# Substitutions in a minibinder against a putative Photobacterium membrane protein

The target is a putative membrane protein from Photobacterium, or possibly one domain of it.

Target sequence: MVPASDLELSFTGDCWIDIRDANGKRLDTGIKKAGDVLKLDGAEPFKVVLGAPGVVTMSYQGKPVDLSRYPAGKVARLKLPQ

Starting minibinder: SKISEKALERVIDDIFERYKDDDELFEDLQDEIFDELQERARRLAREEGLGDMSDAEINRITMKMMAELTRRIDEAAERRRQ

Computed backbone of the complex, before any changes:
Amino acid sequence: MVPASDLELSFTGDCWIDIRDANGKRLDTGIKKAGDVLKLDGAEPFKVVLGAPGVVTMSYQGKPVDLSRYPAGKVARLKLPQ
Amino acid sequence: SKISEKALERVIDDIFERYKDDDELFEDLQDEIFDELQERARRLAREEGLGDMSDAEINRITMKMMAELTRRIDEAAERRRQ
């Protein structure tokens, strides 16, 4: 199996994001919409900011990242790997 | 939304003026800035007679303000480097 990307996100609704790699490179930012899919690669660790984590499904190196602990109306900030 | 665009623009301008010359600080404080935008959106909703707007609606307005603010900070940073 060939790995697709370091970081993959999909969205079921509107969500502002800001995702950066270890070199400070902005991999993606802005408001994402339902149906959007992101496949991102960069230098680890990644800094991930999600405005509406409740609409986001995210995997890191093919493994799901648990976002269920974040309240839907609150920003989520995480580093990957943790 | 019922919150006036002019009122939202004023909030964006106020915060932009605080960070327009220091995009690194803006980037470092994104979640605090997001929280401030959210608080200001709630205050505007009350002032405009919309005090029962849902958390989800407030969050959507906040995300839109954050995206525009980020765009302006990026533009200002780009101009400084010419």
């Amino acid at each position: 199996m060939v790995p697709a990307s370091d970081l993959e996100l999909s969205f079921t609704g509107d969500c502002w994001i800001d995702i950066r790699d270890a070199n400070g490179k902005r991999l993606d930012t802005g408001i994402k919409k339902a149906g959007d899919v992101l496949k991102l690669d960069g230098a680890e660790p990644f800094k991930v900011v999600l405005g509406a984590p409740g609409v986001v499904t995210m995997s890191y190196q093919g493994k799901p990242v648990d976002l269920s602990r974040y309240p839907a109306g609150k920003v989520a900030r995480l580093k990957l790997p943790q | 939304s019922k919150i006036s665009e002019k009122a939202l623009e004023r909030v964006i301008d106020d915060i932009f003026e605080r960070y327009k010359d220091d995009d690194e600080l803006f980037e470092d404080l994104q979640d605090e800035i997001f929280d401030e935008l959210q608080e200001r959106a709630r205050r505007l909703a009350r002032e405009e007679g919309l005090g029962d707007m849902s958390d989800a609606e407030i969050n959507r307005i906040t995300m839109k303000m954050m995206a525009e603010l980020t765009r302006r900070i990026d533009e200002a940073a780009e101009r400084r480097r010419q």

All structures and effects described here come from comparing computed models of the complex, not from measurement.

## Step 1: Phe34→Asp

Predicted affinity is lower. Phe34, in the binder's second helix, rests against target Trp16, whereas the aspartate variant cannot be placed reliably. A small, charged group is probably a poor replacement for a ring beside tryptophan. The starting sequence remains the working design.

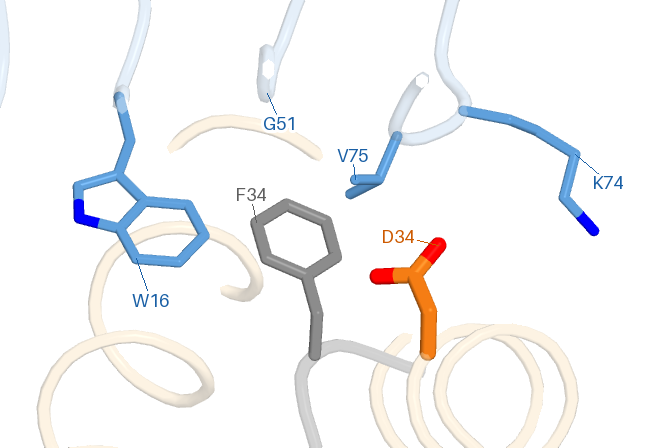
Phe34→Asp near target Trp16, Gly51, Lys74 and Val75, with the old side chain gray, the new one orange and target residues blue. The close-ups each come from a single predicted structure, whose polar contacts are dashed; the text counts only contacts that most of the models share.

## Step 2: Asn59→Leu

The modelled interface improves greatly. In the third helix, Asn59 only grazes target Gly51, Ala52 and Gly73, while leucine settles against Gly73. Such small residues leave exposed surface that a nonpolar side chain plausibly covers better than an amide.

Elsewhere, binder Glu27 trades its salt bridge with target Arg26 for one with Lys47, binder Glu27 and Asp28 gain backbone hydrogen bonds to target Arg77, and binder Gln30 leaves target Trp16. Leu59 joins the working design.

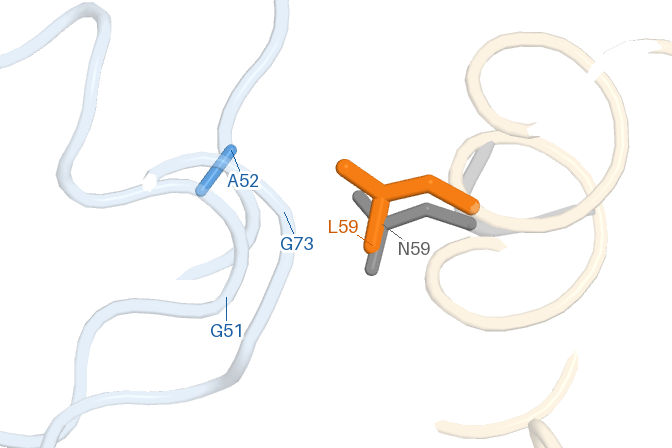
Asn59→Leu beside target Gly51, Ala52 and Gly73.

## Step 3: Glu27→Met/Phe34→Thr/Met66→Phe/Thr70→Val

The variant ranks far lower and has no dependable binding geometry. It gives up Glu27's salt bridges to target Arg20 and Lys47, along with the Phe34 ring, which now touches target Trp16, Gly51 and Val75. Met66 also lay against Trp16, while Thr70 made only marginal contact. No single substitution can be blamed, and none is kept.

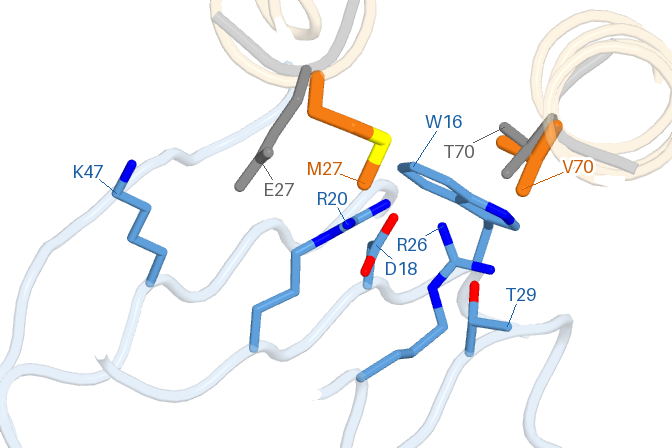
Glu27→Met and Thr70→Val, overlaid on the working design's pose, near target Trp16, Asp18, Arg20, Arg26 and Lys47.

## Step 4: Phe34→Ile

Predicted affinity is much lower, and the model finds no convincing placement. Isoleucine is hydrophobic, so that property alone is insufficient. The patch formed by target Trp16, Gly51 and Val75 seems to need the reach and flat face of an aromatic ring. Phe34 stays.

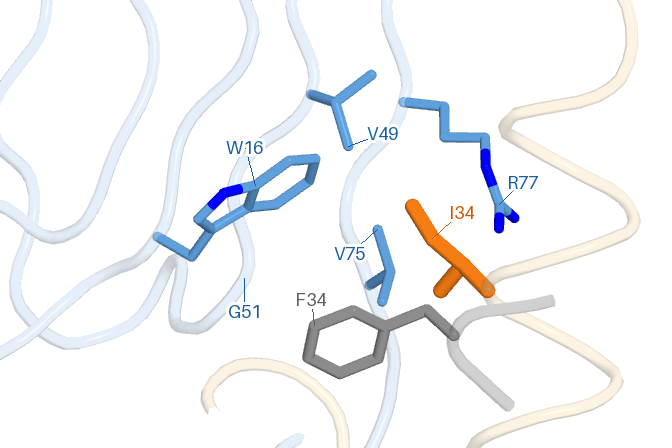
Phe34→Ile among target Trp16, Val49, Gly51, Val75 and Arg77.

## Step 5: Phe34→Val/Asp35→Tyr/Gln38→Arg/Met63→Asn

The predicted effect is strongly negative, leaving the binder's position uncertain. Previously, Asp35 paired with target Lys74, Gln38 hydrogen-bonded to the backbone of target Gly73, and Met63 lay across target Asp14, Cys15, Trp16 and Gly51. Losing Phe34 might suffice to explain the result, but the contributions are inseparable. The set is discarded.

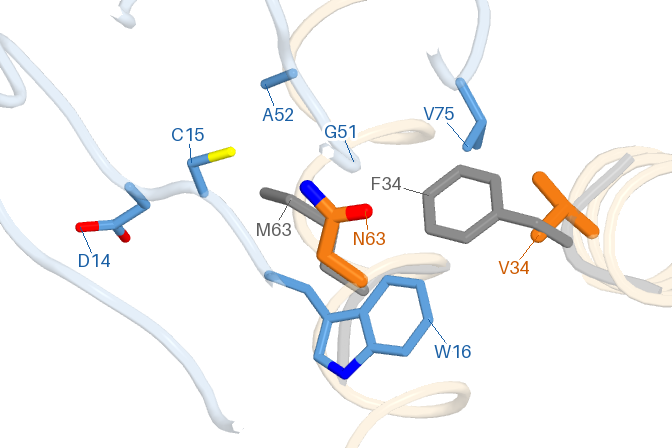
Met63→Asn and Phe34→Val near target Asp14, Cys15, Trp16, Gly51, Ala52 and Val75.

## Step 6: Glu27→Lys/Asp28→Thr/Gln30→Asp/Asp74→Glu

The modelled interface deteriorates sharply. Lys27 replaces salt bridges with a positive charge close to target Arg20, a likely repulsion. Thr28 retains the backbone hydrogen bond to target Arg77. Asp30 pairs with Arg77 in place of glutamine's bond to target Asp18, and Glu74 reaches target Arg20 as well as Arg26.

Meanwhile, binder Asp31 loses target Arg77 and binder Gln38 loses target Gly73. The new salt bridges apparently do not compensate, and the working design is unchanged.

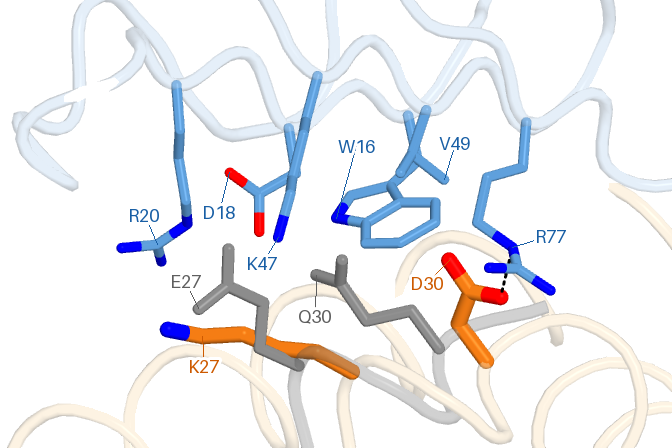
Glu27→Lys and Gln30→Asp near target Trp16, Asp18, Arg20, Lys47, Val49 and Arg77.

## Step 7: Leu59→Phe

This variant ranks far lower. Leucine sits against target Gly73, but with phenylalanine no reliable complex emerges. The rigid ring may be too bulky so close to the target's backbone. Leu59 is retained.

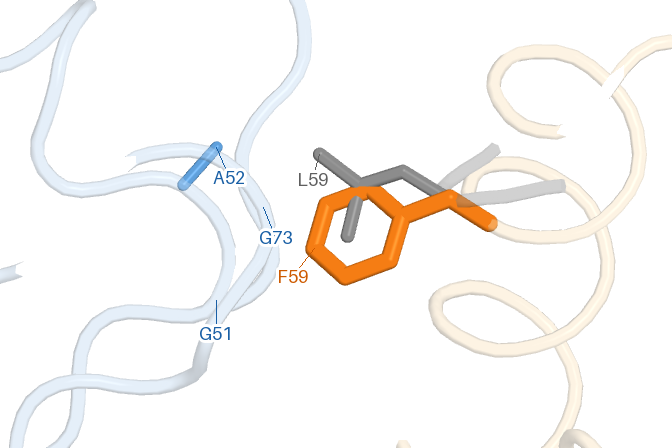
Leu59→Phe beside target Gly51, Ala52 and Gly73.

## Step 8: Asp74→Glu

Predicted affinity is far lower. Either acid in this third-helix position forms a salt bridge with target Arg26, although the variant loses the contact between binder Leu59 and target Gly73. The longer side chain may shift the helix, but the contacts do not explain so large an effect. Asp74 stays, and its replacement may also have contributed in step 6.

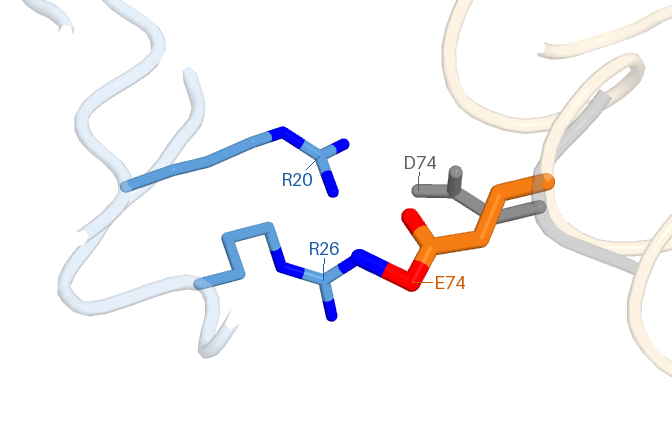
Asp74→Glu near target Arg20 and Arg26.

## Step 9: Asp35→Glu

The predicted effect is positive. Glutamate preserves the salt bridge to target Lys74 and adds contact with Val75, probably through its extra methylene group. Along the same helix, binder Gln30 gains contact with target Val49, and binder Asp31 with target Val75. The same lengthening thus has opposite effects at binder positions 35 and 74. Glu35 is carried forward.

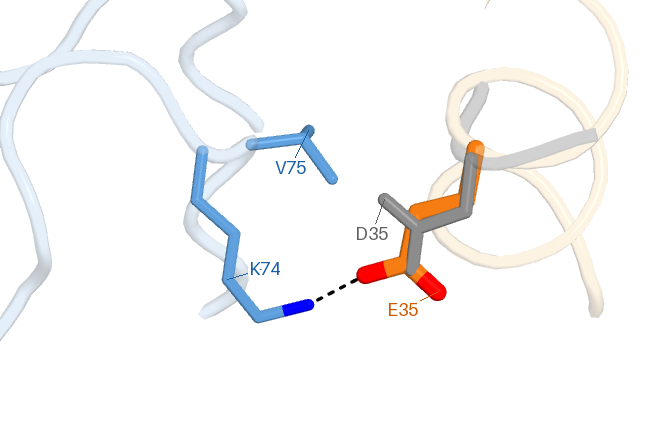
Asp35→Glu beside target Lys74 and Val75.

## Step 10: Arg60→Lys

The ranking is essentially unchanged. Arginine has no persistent target contact, and lysine merely brushes target Asp14. Exchanging positive residues at the margin seems to matter little, so Arg60 remains.

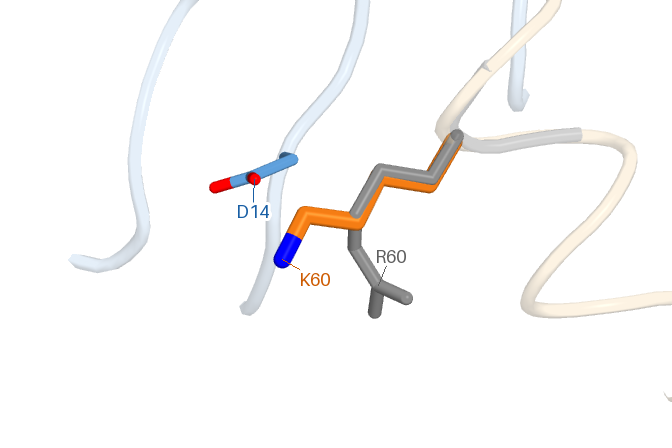
Arg60→Lys near target Asp14.

## Step 11: Glu27→Ala/Gln30→Leu/Asp31→Ser/Ile73→Gln

The modelled interface improves. Leu30 gives up a hydrogen bond to target Asp18 but touches Trp16 as well as Asp18 and Val49. Ala27 still touches target Arg20, and Ser31 target Val75 and Arg77, though both positions lose their salt bridges. Binder position 73 has no lasting contact before or after.

The backbone hydrogen bonds from binder positions 27 and 28 to target Arg77 disappear, while binder Glu32 now pairs with that arginine. Broader nonpolar contact by Leu30 is a plausible benefit, but it is not isolated. All four substitutions enter the working design.

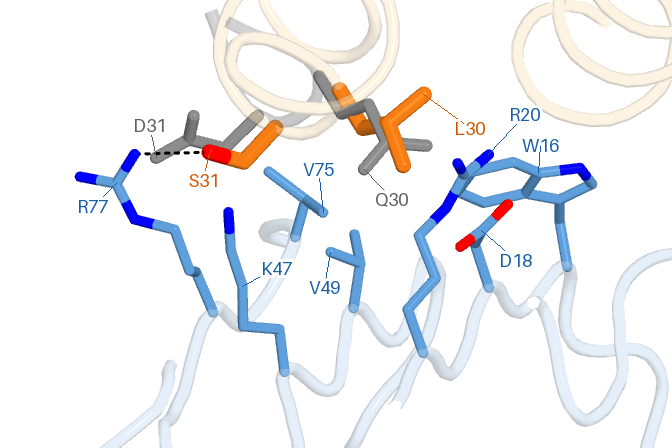
Gln30→Leu and Asp31→Ser near target Trp16, Asp18, Arg20, Lys47, Val49, Val75 and Arg77.

## Step 12: Leu59→Ser

Predicted affinity is lower. Leucine now rests on target Ala52, whereas serine makes no sustained contact. Together with the asparagine and phenylalanine results, this suggests a site suited to a medium-sized aliphatic side chain. Leu59 is kept.

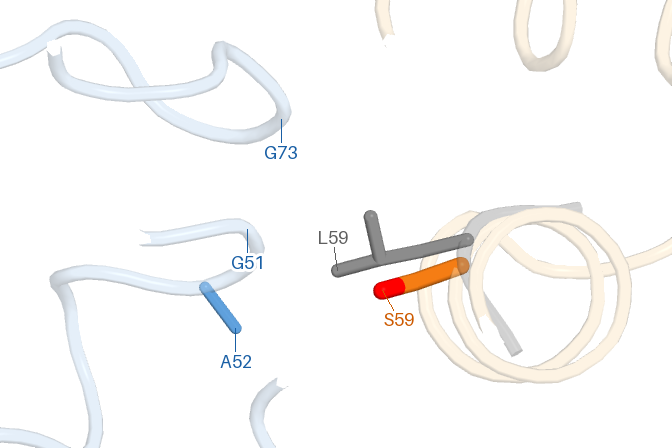
Leu59→Ser near target Gly51, Ala52 and Gly73.

## Step 13: Glu32→Leu

The predicted effect is neutral. The salt bridge to target Arg77 disappears, and leucine finds no stable partner. That ion pair apparently contributes little, perhaps because water competes for both charges. The working design keeps Glu32.

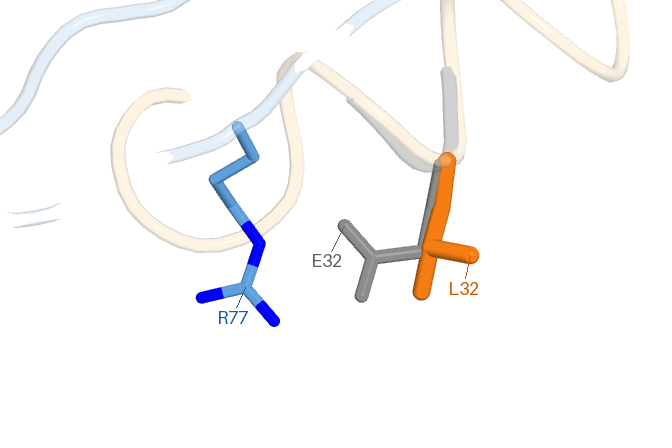
Glu32→Leu near target Arg77.

## Step 14: Lys64→His

The variant ranks about level with the working design. Histidine lies against target Ile31, which lysine only skims, but the added contact brings no evident gain. Lys64 remains.

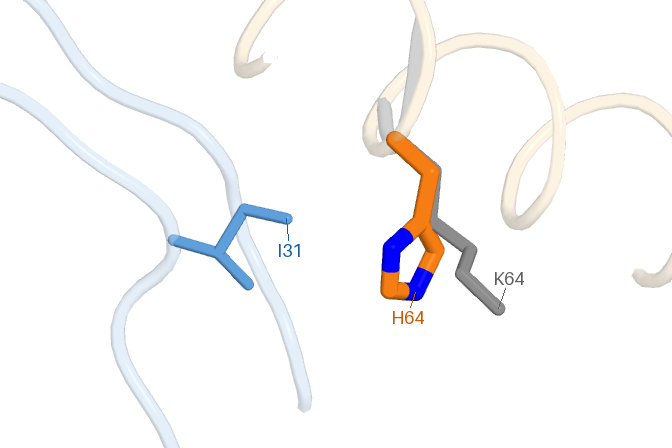
Lys64→His beside target Ile31.

## Step 15: Leu30→Met/Leu59→Phe/Met66→Gln/Ala67→Gly

The modelled interface deteriorates severely, with no trustworthy arrangement of the chains. Leu30 and Met66 had both contacted target Trp16, Leu59 target Ala52, and Ala67 target Ile31. Glutamine adds polarity and glycine can weaken a helix, but Phe59 was already strongly unfavorable alone, so the others cannot be judged. None is adopted.

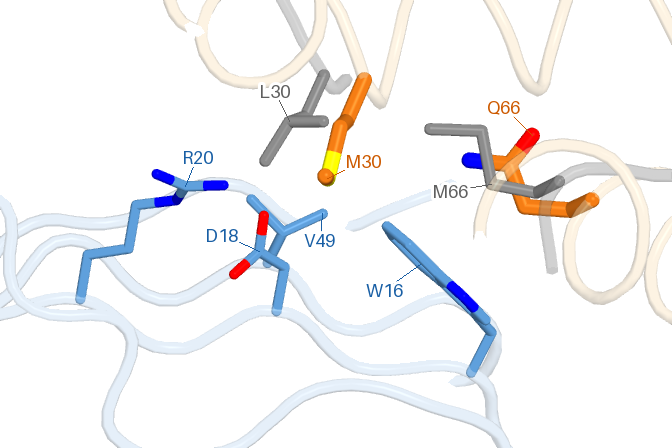
Leu30→Met and Met66→Gln near target Trp16, Asp18, Arg20 and Val49.

## Step 16: Asp28→Glu/Phe34→Met/Met63→Leu/Lys64→Ile

Predicted affinity is much lower, and the binder's placement is again unresolved. Asp28 had paired with target Lys47, Met63 had spanned target Asp14, Cys15, Trp16 and Ile31, and Lys64 was peripheral. The result fits the other replacements of Phe34, although branched leucine might also fit poorly where flexible methionine lay. The set is dropped.

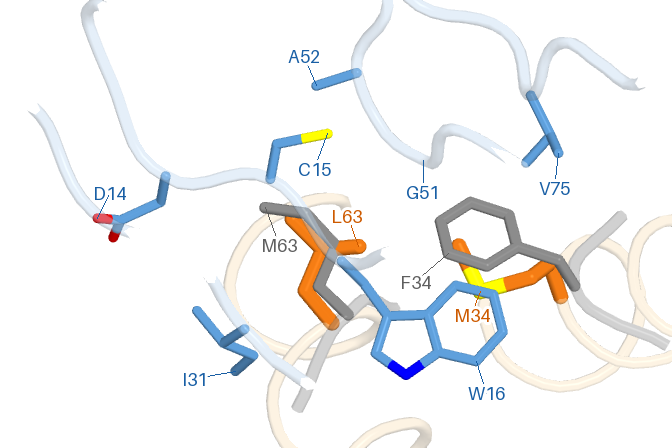
Met63→Leu and Phe34→Met near target Asp14, Cys15, Trp16, Ile31, Gly51, Ala52 and Val75.

## The final design

The best design is the one from step 11, carrying Glu27→Ala/Gln30→Leu/Asp31→Ser/Asp35→Glu/Asn59→Leu/Ile73→Gln. It ranks far higher than the start, and its interface is predicted with confidence.

Final sequence: SKISEKALERVIDDIFERYKDDDELFADLLSEIFEELQERARRLAREEGLGDMSDAEILRITMKMMAELTRRQDEAAERRRQ

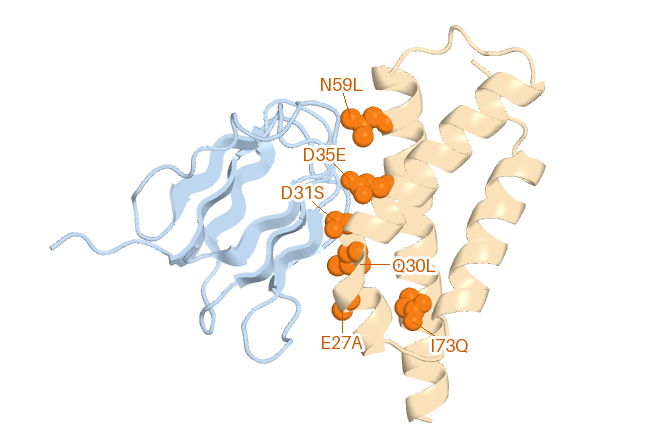
The final complex, with the target pale blue, the binder pale orange and side chains that differ from the start as orange spheres.

## What the target wants from a binder

The predictions favor nonpolar side chains around target Trp16, supplied by binder Leu30, Phe34, Met63 and Met66, with Ala67 against target Ile31. The evidence is clearest for the ring of Phe34 and for medium-sized, aliphatic Leu59 near target Ala52 and Gly73. Positions 30, 63, 66 and 67 were changed only in combinations, so their preferences are less certain.

Around this core, the models favor acids of particular lengths: binder Glu35 for target Lys74 and Val75, and binder Asp74 for target Arg26. Binder Asp28 and Gln38 add polar contacts that were not tested separately. Small residues are accommodated at binder positions 27 and 31, and the substitutions tried at 32, 60 and 64 make little difference.

The predictions argue against nonaromatic residues at binder position 34, small polar or bulky aromatic residues at 59, glutamate at 74 and, more tentatively, a positive charge facing target Arg20.